# Editing a nanobody against GTP cyclohydrolase-2

The target is bacterial GTP cyclohydrolase-2, an enzyme of riboflavin biosynthesis. The site lies mostly toward its C-terminal end, where a strand, loops and helices present hydrophobic patches interspersed with charged side chains.

Target sequence: MSSVKLTGSARLPTAWGDFTIYGFAEAPDKEHVALVMGQPDQAEAPLVRVHSECLTGDALFSQRCDCGPQLEAAMQRIGEAGTGVIIYLRQEGRGIGLLNKIRAYGLQDREGADTVEANEALGFAPDARDYGVAADMLRILGVLSFRLLTNNPEKVAGLEQAGLQVLARLPILAGRNPHNHAYLETKAAKFGHQLKAE

Starting nanobody (VHH): QVQLVESGGGSVQPGGSLRLSCVVSGYIFGIDIMGWFRQVPGKGLEWVSGIEKYGGYTYYADSVKGRFTISQDNAKNTVYLQMNSLKPEDTAMYYCAAFQIDEDPSKDKDYWGKGTQVTVSS

The predicted pose of the binder on its target:
């Protein structure tokens, strides 16, 4: 049985091209979306990004994480390819919620909090339930075999355990744009310092 | 252990061409990106070009776009940089690099070659 139901779709024009946004209901008050470009159900190896909501990064431009820049890079990559899917899971903090995430950040700021204590409050461990929902959304969209945009091999394993075929894991580089790539610039700076120290 | 060996550097006149090669040996599983970087005398190191090992997606710095082409031959574990329309500003030590990317960038594994000199002068 599917864990989600498709509830509707609409056009979503963006700076990276025209997507279609699809709404999915997991429960009456638990909703997710997928951004679809082109016809990924007809492509041999479409690009897929599975992205968990990070309000502070995605909408509020936090520099405390790479979530927003990674979402932008995924949208840009799919726009350049002309076809692909972004699965956007509204599971802030893997279900601990935005407010608890903020409390955990505050502990880190005020107390130099134990990394273990703060991380437990943020819910960083992978969760098979998250991949099950994403897998059901992809099945409804007809996207069963794909290339996954992620730097985390556990997402590959999770989607394969959910019965999908991940043909390749492709990296996602934060800060990607036509003029520079922040990831590559950081590597240049780090190595440049090593060369000077020698 | 991953090793990178560059070759193909040398001296050319402005407008000339060179092709750099980078042979990768050792444990290559997990390498996500290969790339070229350069050290211009009196300046910091800068990235030049990159290629994703799987799928072949390419990256170029603005200063070389349209003149340089990165490619790979996976059967030979080799990455190439074709440099056309060379300018004196392209004079640098060119380094090949390989990156194994982690979700936490501080845990990436970075591999660098020893470099090959390119000199563009009349």
């Amino acid at each position: 049985m599917s864990s989600v139901k498709l509830t509707g779709s609409a056009r979503l024009p963006t700076a990276w091209g025209d997507f279609t946004i699809y709404g999915f209901a997991e429960a009456p008050d638990k909703e997710h979306v997928a951004l679809v470009m082109g016809q990924p159900d007809q492509a041999e190896a479409p690009l897929v990004r599975v992205h968990s909501e990070c309000l502070t990064g995605d909408a509020l431009f936090s520099q405390r994480c790479d979530c927003g820049p990674q979402l932008e890079a995924a949208m840009q990559r799919i726009g350049e390819a002309g076809t692909g899917v972004i699965i956007y899971l509204r599971q802030e903090g893997r279900g601990i919620g935005l407010l608890n995430k903020i409390r955990a950040y505050g502990l880190q700021d005020r107390e130099g909090a134990d990394t273990v204590e703060a991380n437990e409050a943020l819910g960083f461990a992978p969760d098979a339930r998250d991949y099950g929902v994403a897998a059901d959304m992809l099945r409804i969209l007809g996207v069963l075999s794909f290339r996954l945009l992620t730097n985390n091999p556990e997402k590959v394993a999770g989607l394969e355990q959910a019965g999908l075929q991940v043909l390749a894991r492709l990296p996602i580089l934060a800060g990607r744009n036509p003029h520079n790539h922040a990831y590559l610039e950081t590597k240049a700076a780090k190595f440049g310092h090593q060369l000077k120290a020698e | 252990q991953v090793q990178l060996v560059e070759s193909g550097g040398g001296s050319v006149q402005p407008g000339g061409s060179l092709r750099l090669s980078c042979v990768v040996s050792g444990y290559i599983f997990g390498i996500d990106i290969m790339g070229w970087f350069r050290q211009v005398p009196g300046k910091g190191l800068e990235w030049v070009s990159g290629i994703e090992k799987y799928g072949g997606y390419t990256y170029y710095a603005d200063s070389v776009k349209g003149r340089f082409t990165i490619s790979q031959d996976n059967a030979k574990n080799t990455v190439y940089l074709q440099m056309n329309s060379l300018k004196p500003e392209d004079t640098a030590m060119y380094y090949c690099a390989a990156f194994q990317i982690d979700e936490d960038p501080s845990k990436d594994k970075d591999y660098w070659g020893k470099g090959t000199q390119v000199t563009v002068s009349s």

Numbering is sequential along each chain and follows no antibody scheme. All structures and outcomes here come from comparing computed models, with nothing measured. Each step edits the working design, meaning the best one so far.

## 1. D102->Y

The binder's D102, in CDR3, only grazes target N151. In summary, predicted binding goes down with tyrosine. The variant cannot be placed reliably on the target, and so light an original contact does not explain the loss.

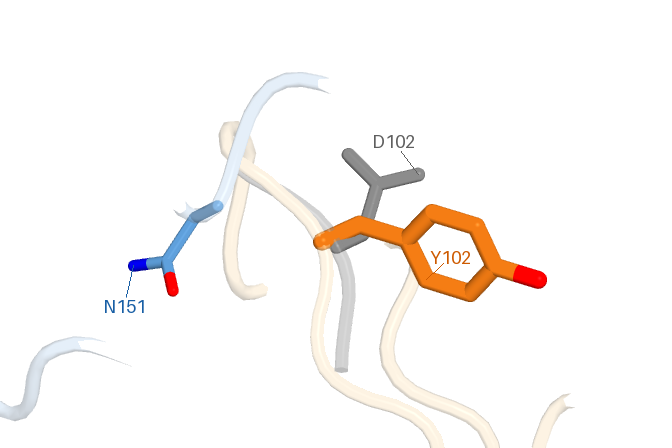
D102->Y beside target N151, with the old side chain gray, the new one orange and the target's residues blue. Throughout, dashed lines are the polar contacts of just the one model drawn; the description keeps to bonds found in a majority of the models.

## 2. D108->N

D108 in CDR3 hydrogen-bonds to target Y183 and lies against target K187, forming a salt bridge. Against the working design, asparagine likely loses heavily on binding. Its contacts are uncertain, but it keeps roughly the shape of aspartate while removing the charge, which suggests that the salt bridge matters.

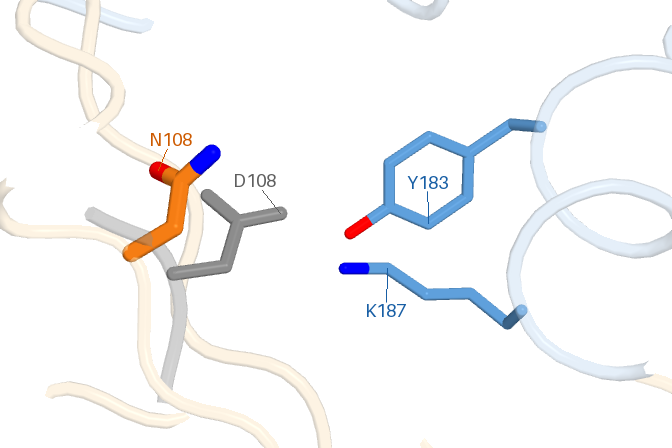
D108->N with target Y183 and K187.

## 3. Y57->D + Y59->F

In CDR2, Y57 rests on target R77 and hydrogen-bonds to E80, while Y59 covers target L173, R176 and H181. Relative to the working design, the pair seems to disfavor complex formation in the model. No dependable pose emerges. Aspartate might be repelled by target E80, but neither edit can be blamed separately.

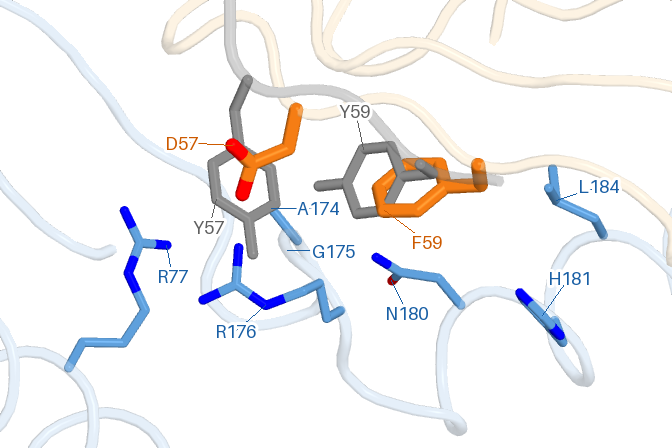
Y57->D + Y59->F among target residues including R77, R176, H181 and L184.

## 4. I101->T

I101 in CDR3 nestles against target N151, P171 and Y183. With threonine, the direction of predicted binding is downward. The new contacts are unresolved, though a smaller, more polar side chain plausibly fits less well against the proline and tyrosine rings.

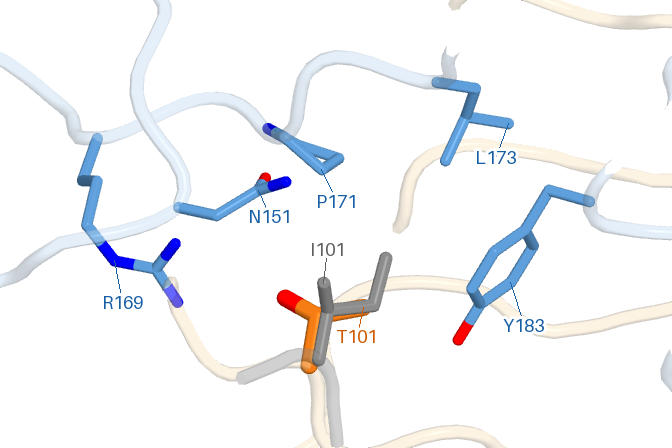
I101->T laid onto the earlier pose, near target N151, P171 and Y183.

## 5. E52->D

E52 in CDR2 forms a salt bridge with target R77 and touches P171. Against the working design, aspartate is predicted to lose on binding by a wide margin. The model offers no trustworthy placement. Since the charge is unchanged and the chain is one methylene shorter, reach to R77 is a likely issue.

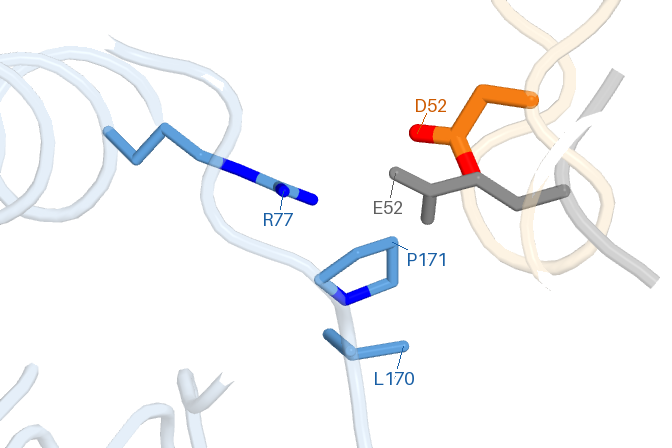
E52->D with target R77, L170 and P171.

## 6. Y59->D

This edit replaces the CDR2 ring that lies across target L173, R176 and H181. Relative to the working design, it is expected to strongly disfavor complex formation. There is no reliable geometry to inspect, but a short acid is costly to bury and probably a poor partner for L173.

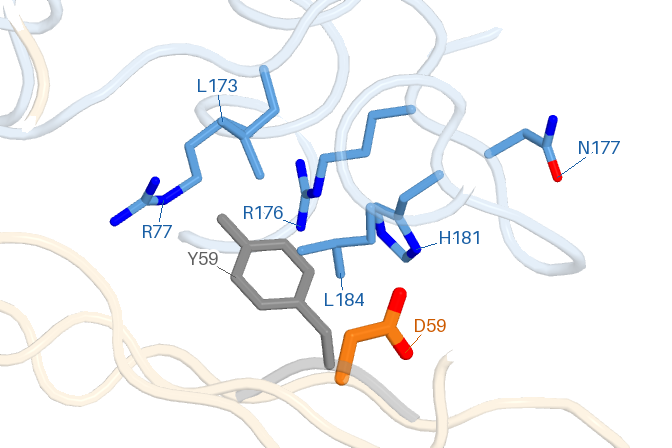
Y59->D superimposed on the earlier pose, with target L173, R176, H181 and L184.

## 7. Y59->V

The same tyrosine, in contact with target L173, R176 and H181, now becomes a small hydrophobic residue. In short, predicted binding moves downward. The pose is again uncertain. The loss is milder than with aspartate, so nonpolar character may help, even though valine cannot span the surface a ring does.

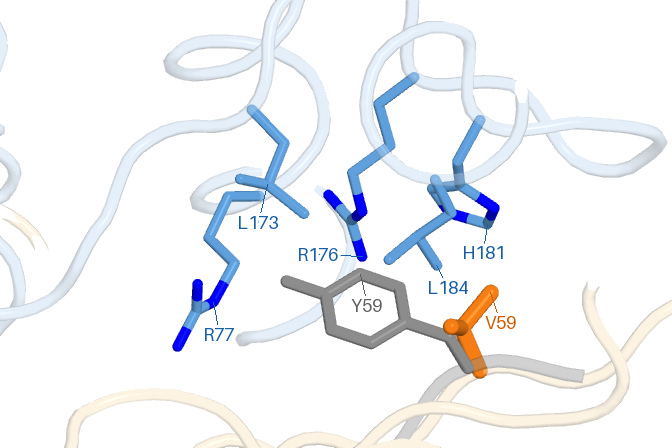
Y59->V on the earlier pose, near target L173, R176 and H181.

## 8. D102->Y + E103->Y

In CDR3, D102 brushes target N151, and E103 touches and hydrogen-bonds to target N152. Against the working design, the two tyrosines likely lose badly on binding. No clear arrangement is predicted. The drop exceeds that for D102->Y alone, suggesting an added cost from replacing E103 with a bulky, neutral ring.

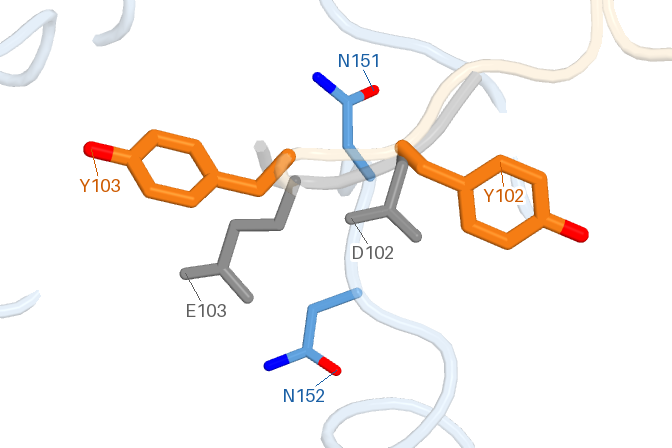
D102->Y + E103->Y laid onto the earlier pose beside target N151 and N152.

## 9. I101->P

Proline replaces the CDR3 isoleucine that meets target N151, P171 and Y183. Relative to the working design, this seems to disfavor the modelled complex. Its contacts cannot be assigned. Proline may distort the loop, and, like threonine, it offers less hydrophobic bulk than isoleucine.

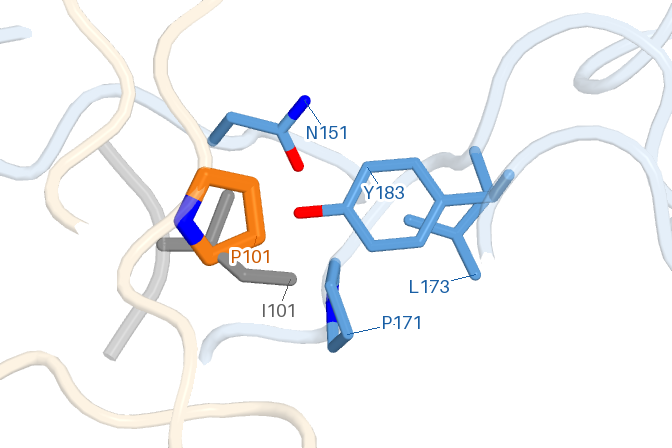
I101->P with target N151, P171, L173 and Y183.

## 10. D108->E

This edit lengthens the CDR3 acid that pairs with target K187 and hydrogen-bonds to Y183. The direction of predicted binding is upward, and the variant replaces the starting sequence as the working design.

E108 keeps the K187 salt bridge but gives up the Y183 hydrogen bond. Elsewhere, binder Y54 now meets target A168 and L170, and binder E103 gains a backbone-to-backbone hydrogen bond with target N151. The longer acid may let the binder settle differently while preserving the charge pair.

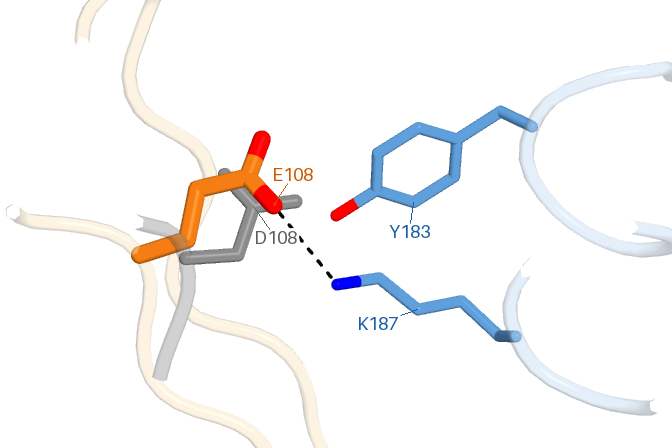
D108->E with target Y183 and K187.

## 11. Y54->L

Y54 in CDR2 sits on the target strand at A168 and L170. Against the working design, leucine likely wins on predicted binding, so it is carried forward with E108.

L54 touches the same residues, so the contacts alone do not explain the gain. A compact aliphatic side chain may simply suit this alanine and leucine surface better than a large ring with a hydroxyl.

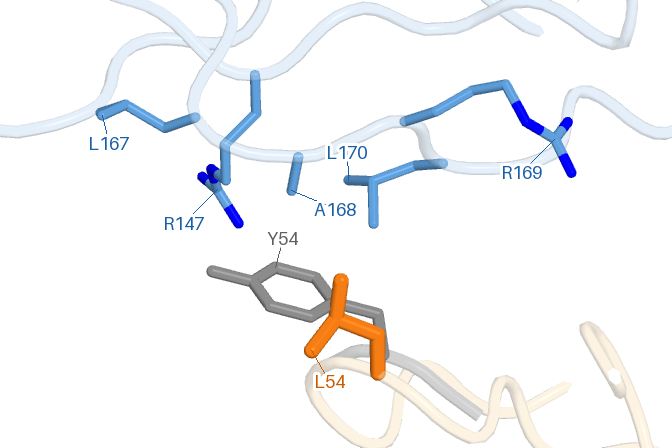
Y54->L among target residues including A168, R169 and L170.

## 12. Y57->L + F99->L

Y57 in CDR2 leans on target R77 and hydrogen-bonds to E80, while F99 in CDR3 lies along target K187. Relative to the working design, the pair is predicted to strongly disfavor complex formation. The binder has no well-defined placement. Leucine supplies neither a flat aromatic face nor a hydroxyl, though the two edits' effects cannot be separated.

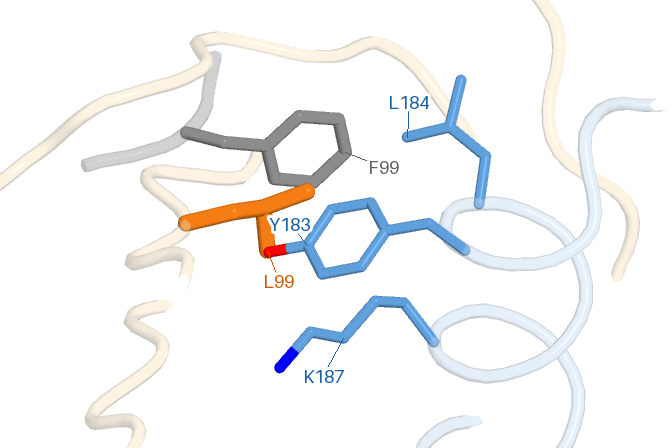
F99->L with target Y183, L184 and K187.

## 13. E52->R + D102->I

E52 in CDR2 pairs with target R77 and touches P171, and D102 in CDR3 now rests against target P153. In summary, predicted binding falls sharply. No credible pose is available. Putting arginine opposite R77 would plausibly turn attraction into repulsion, but the isoleucine could also contribute.

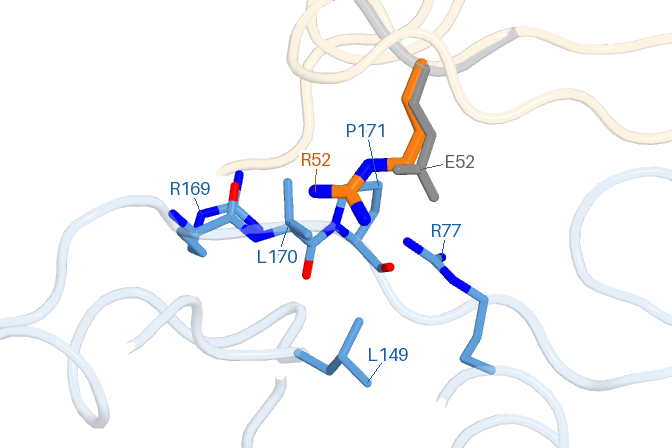
E52->R superimposed on the earlier pose, near target R77, R169 and P171.

## 14. D102->N + E103->D

In CDR3, D102 contacts target P153. Its neighbor E103 touches and hydrogen-bonds to target N152, and its backbone bonds to that of N151. Against the working design, the pair is expected to win on binding, and both edits join L54 and E108.

N102 only skims target N151 and P153, while D103 sits against N151 and hydrogen-bonds to both it and target Q70. The shorter acid may fit this polar patch better, but removing the charge at 102 could matter too, so the credit belongs to the pair.

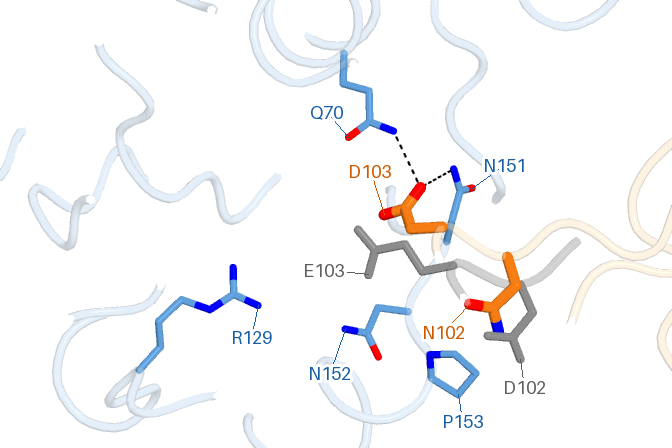
D102->N + E103->D with target Q70, N151, N152 and P153.

## 15. E52->D + D103->L

E52 in CDR2 bridges to target R77 and contacts P171, while D103 in CDR3 hydrogen-bonds to target Q70 and N151. Relative to the working design, these edits seem to disfavor the modelled complex greatly. The new contacts are undetermined. E52->D was already costly alone, and leucine's side chain cannot hydrogen-bond, though its share of the loss is unknown.

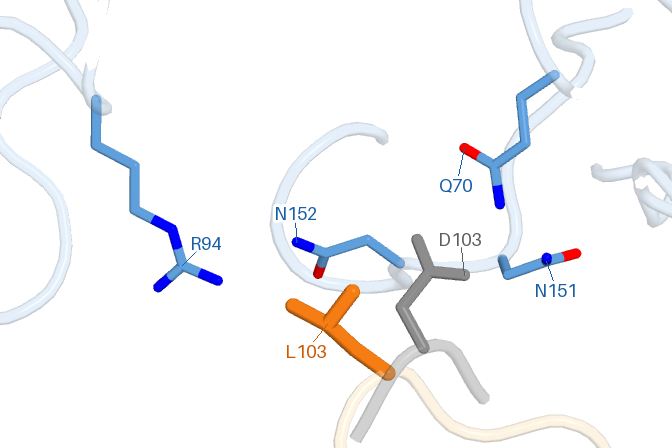
D103->L laid onto the earlier pose, with target Q70, R94, N151 and N152.

## 16. F99->Y + N102->K

In CDR3, F99 presses on target K187, and N102 lightly touches target N151 and P153. The direction of predicted binding is steeply downward.

Y99 still meets K187, and K102 only brushes N151 and Y183. Binder Q100, I101 and E108 gain contacts with target K187, P171 and Y183, respectively, while binder I33, W47 and Y59 lose theirs with target P171, E185 and H181. CDR3 may be gaining contact at the expense of the rest of the interface, through either edit or both.

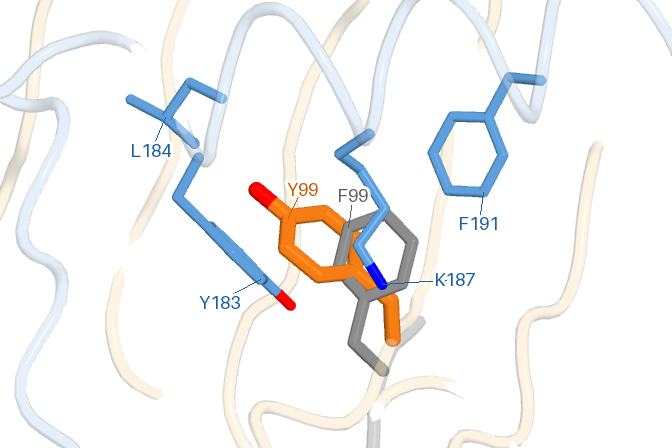
F99->Y with target Y183, L184, K187 and F191.

## 17. Y57->Q + E108->I

Y57 in CDR2 lies against target R77 and E80, hydrogen-bonding to the latter, and E108 in CDR3 pairs with target K187. Against the working design, this combination likely loses heavily on predicted binding.

Q57 finds no lasting partner, and I108 touches Y183 and K187 without a salt bridge. The binder shifts: its E52 and I101 reach target L173, but E52 loses the R77 bridge, I33 leaves target P171 and F37 leaves target K187. The new packing apparently cannot offset the lost charge pairs, although neither edit is isolated.

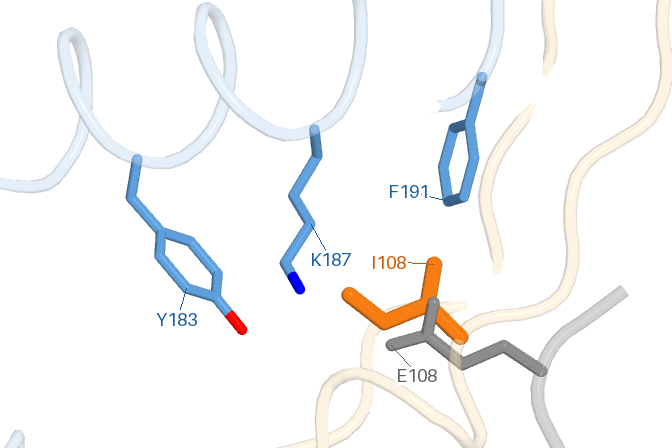
E108->I with target Y183, K187 and F191.

## 18. Y59->N

Y59 in CDR2 currently covers target L173 and H181. Relative to the working design, asparagine is predicted to strongly disfavor complex formation.

N59 instead hydrogen-bonds to the backbone of target H179. Meanwhile, binder W47, L54 and Y57 lose their packing against target E185, L170 and R77, respectively. Together with the aspartate and valine results, this suggests that position 59 needs broad nonpolar contact, which a hydrogen bond does not replace.

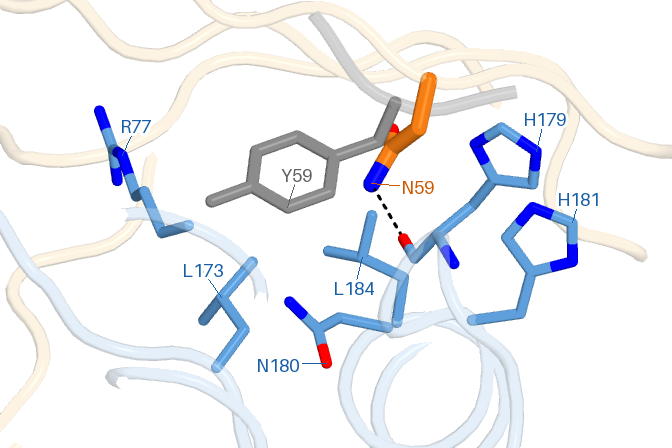
Y59->N near target L173, H179, H181 and L184.

## The resulting design and what the target wants

The best design comes from step 14 and carries Y54->L + D102->N + E103->D + D108->E. It is predicted to bind far better than the start, with moderate confidence in the modelled interface.

Final sequence: QVQLVESGGGSVQPGGSLRLSCVVSGYIFGIDIMGWFRQVPGKGLEWVSGIEKLGGYTYYADSVKGRFTISQDNAKNTVYLQMNSLKPEDTAMYYCAAFQINDDPSKEKDYWGKGTQVTVSS

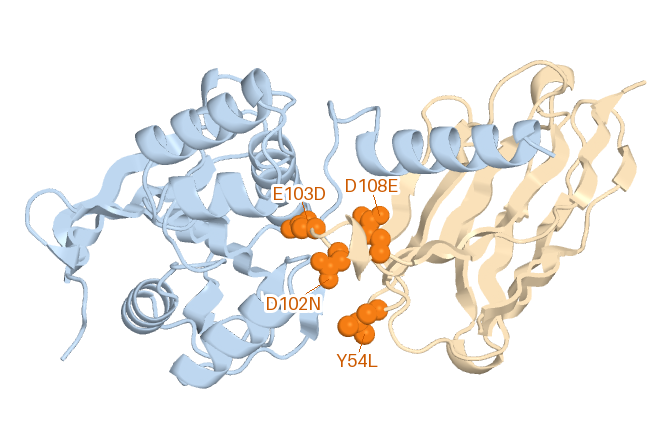
The whole final complex, with the target pale blue, the binder pale orange and the side chains that differ from the start as orange spheres.

The predictions favor acids with enough reach to meet the target's basic residues: glutamate at binder position 52 for R77, and at 108 for K187. Longer is not always better, since the polar patch at target Q70 and N151 favors binder D103, at least alongside N102.

For packing, they favor binder L54 against target L170, Y59 across target L173 and H181, and I101 against target N151 and Y183. Keeping binder Y57 and F99 also looks sensible, though that evidence comes only from paired edits.

Several unedited binder positions also carry the modelled interface. D32 and I33 in CDR1 cover target R169, P171 and L173, while K107 and D110 in CDR3 pair with target E154 and K187. Framework F37, L45, W47, Y95 and W112 cover the target's helical surface from L184 to L195.

The predictions argue against shortening the acid at 52, removing the charge at 108, shrinking the side chain at 59 or 101, and putting tyrosines at 102 and 103.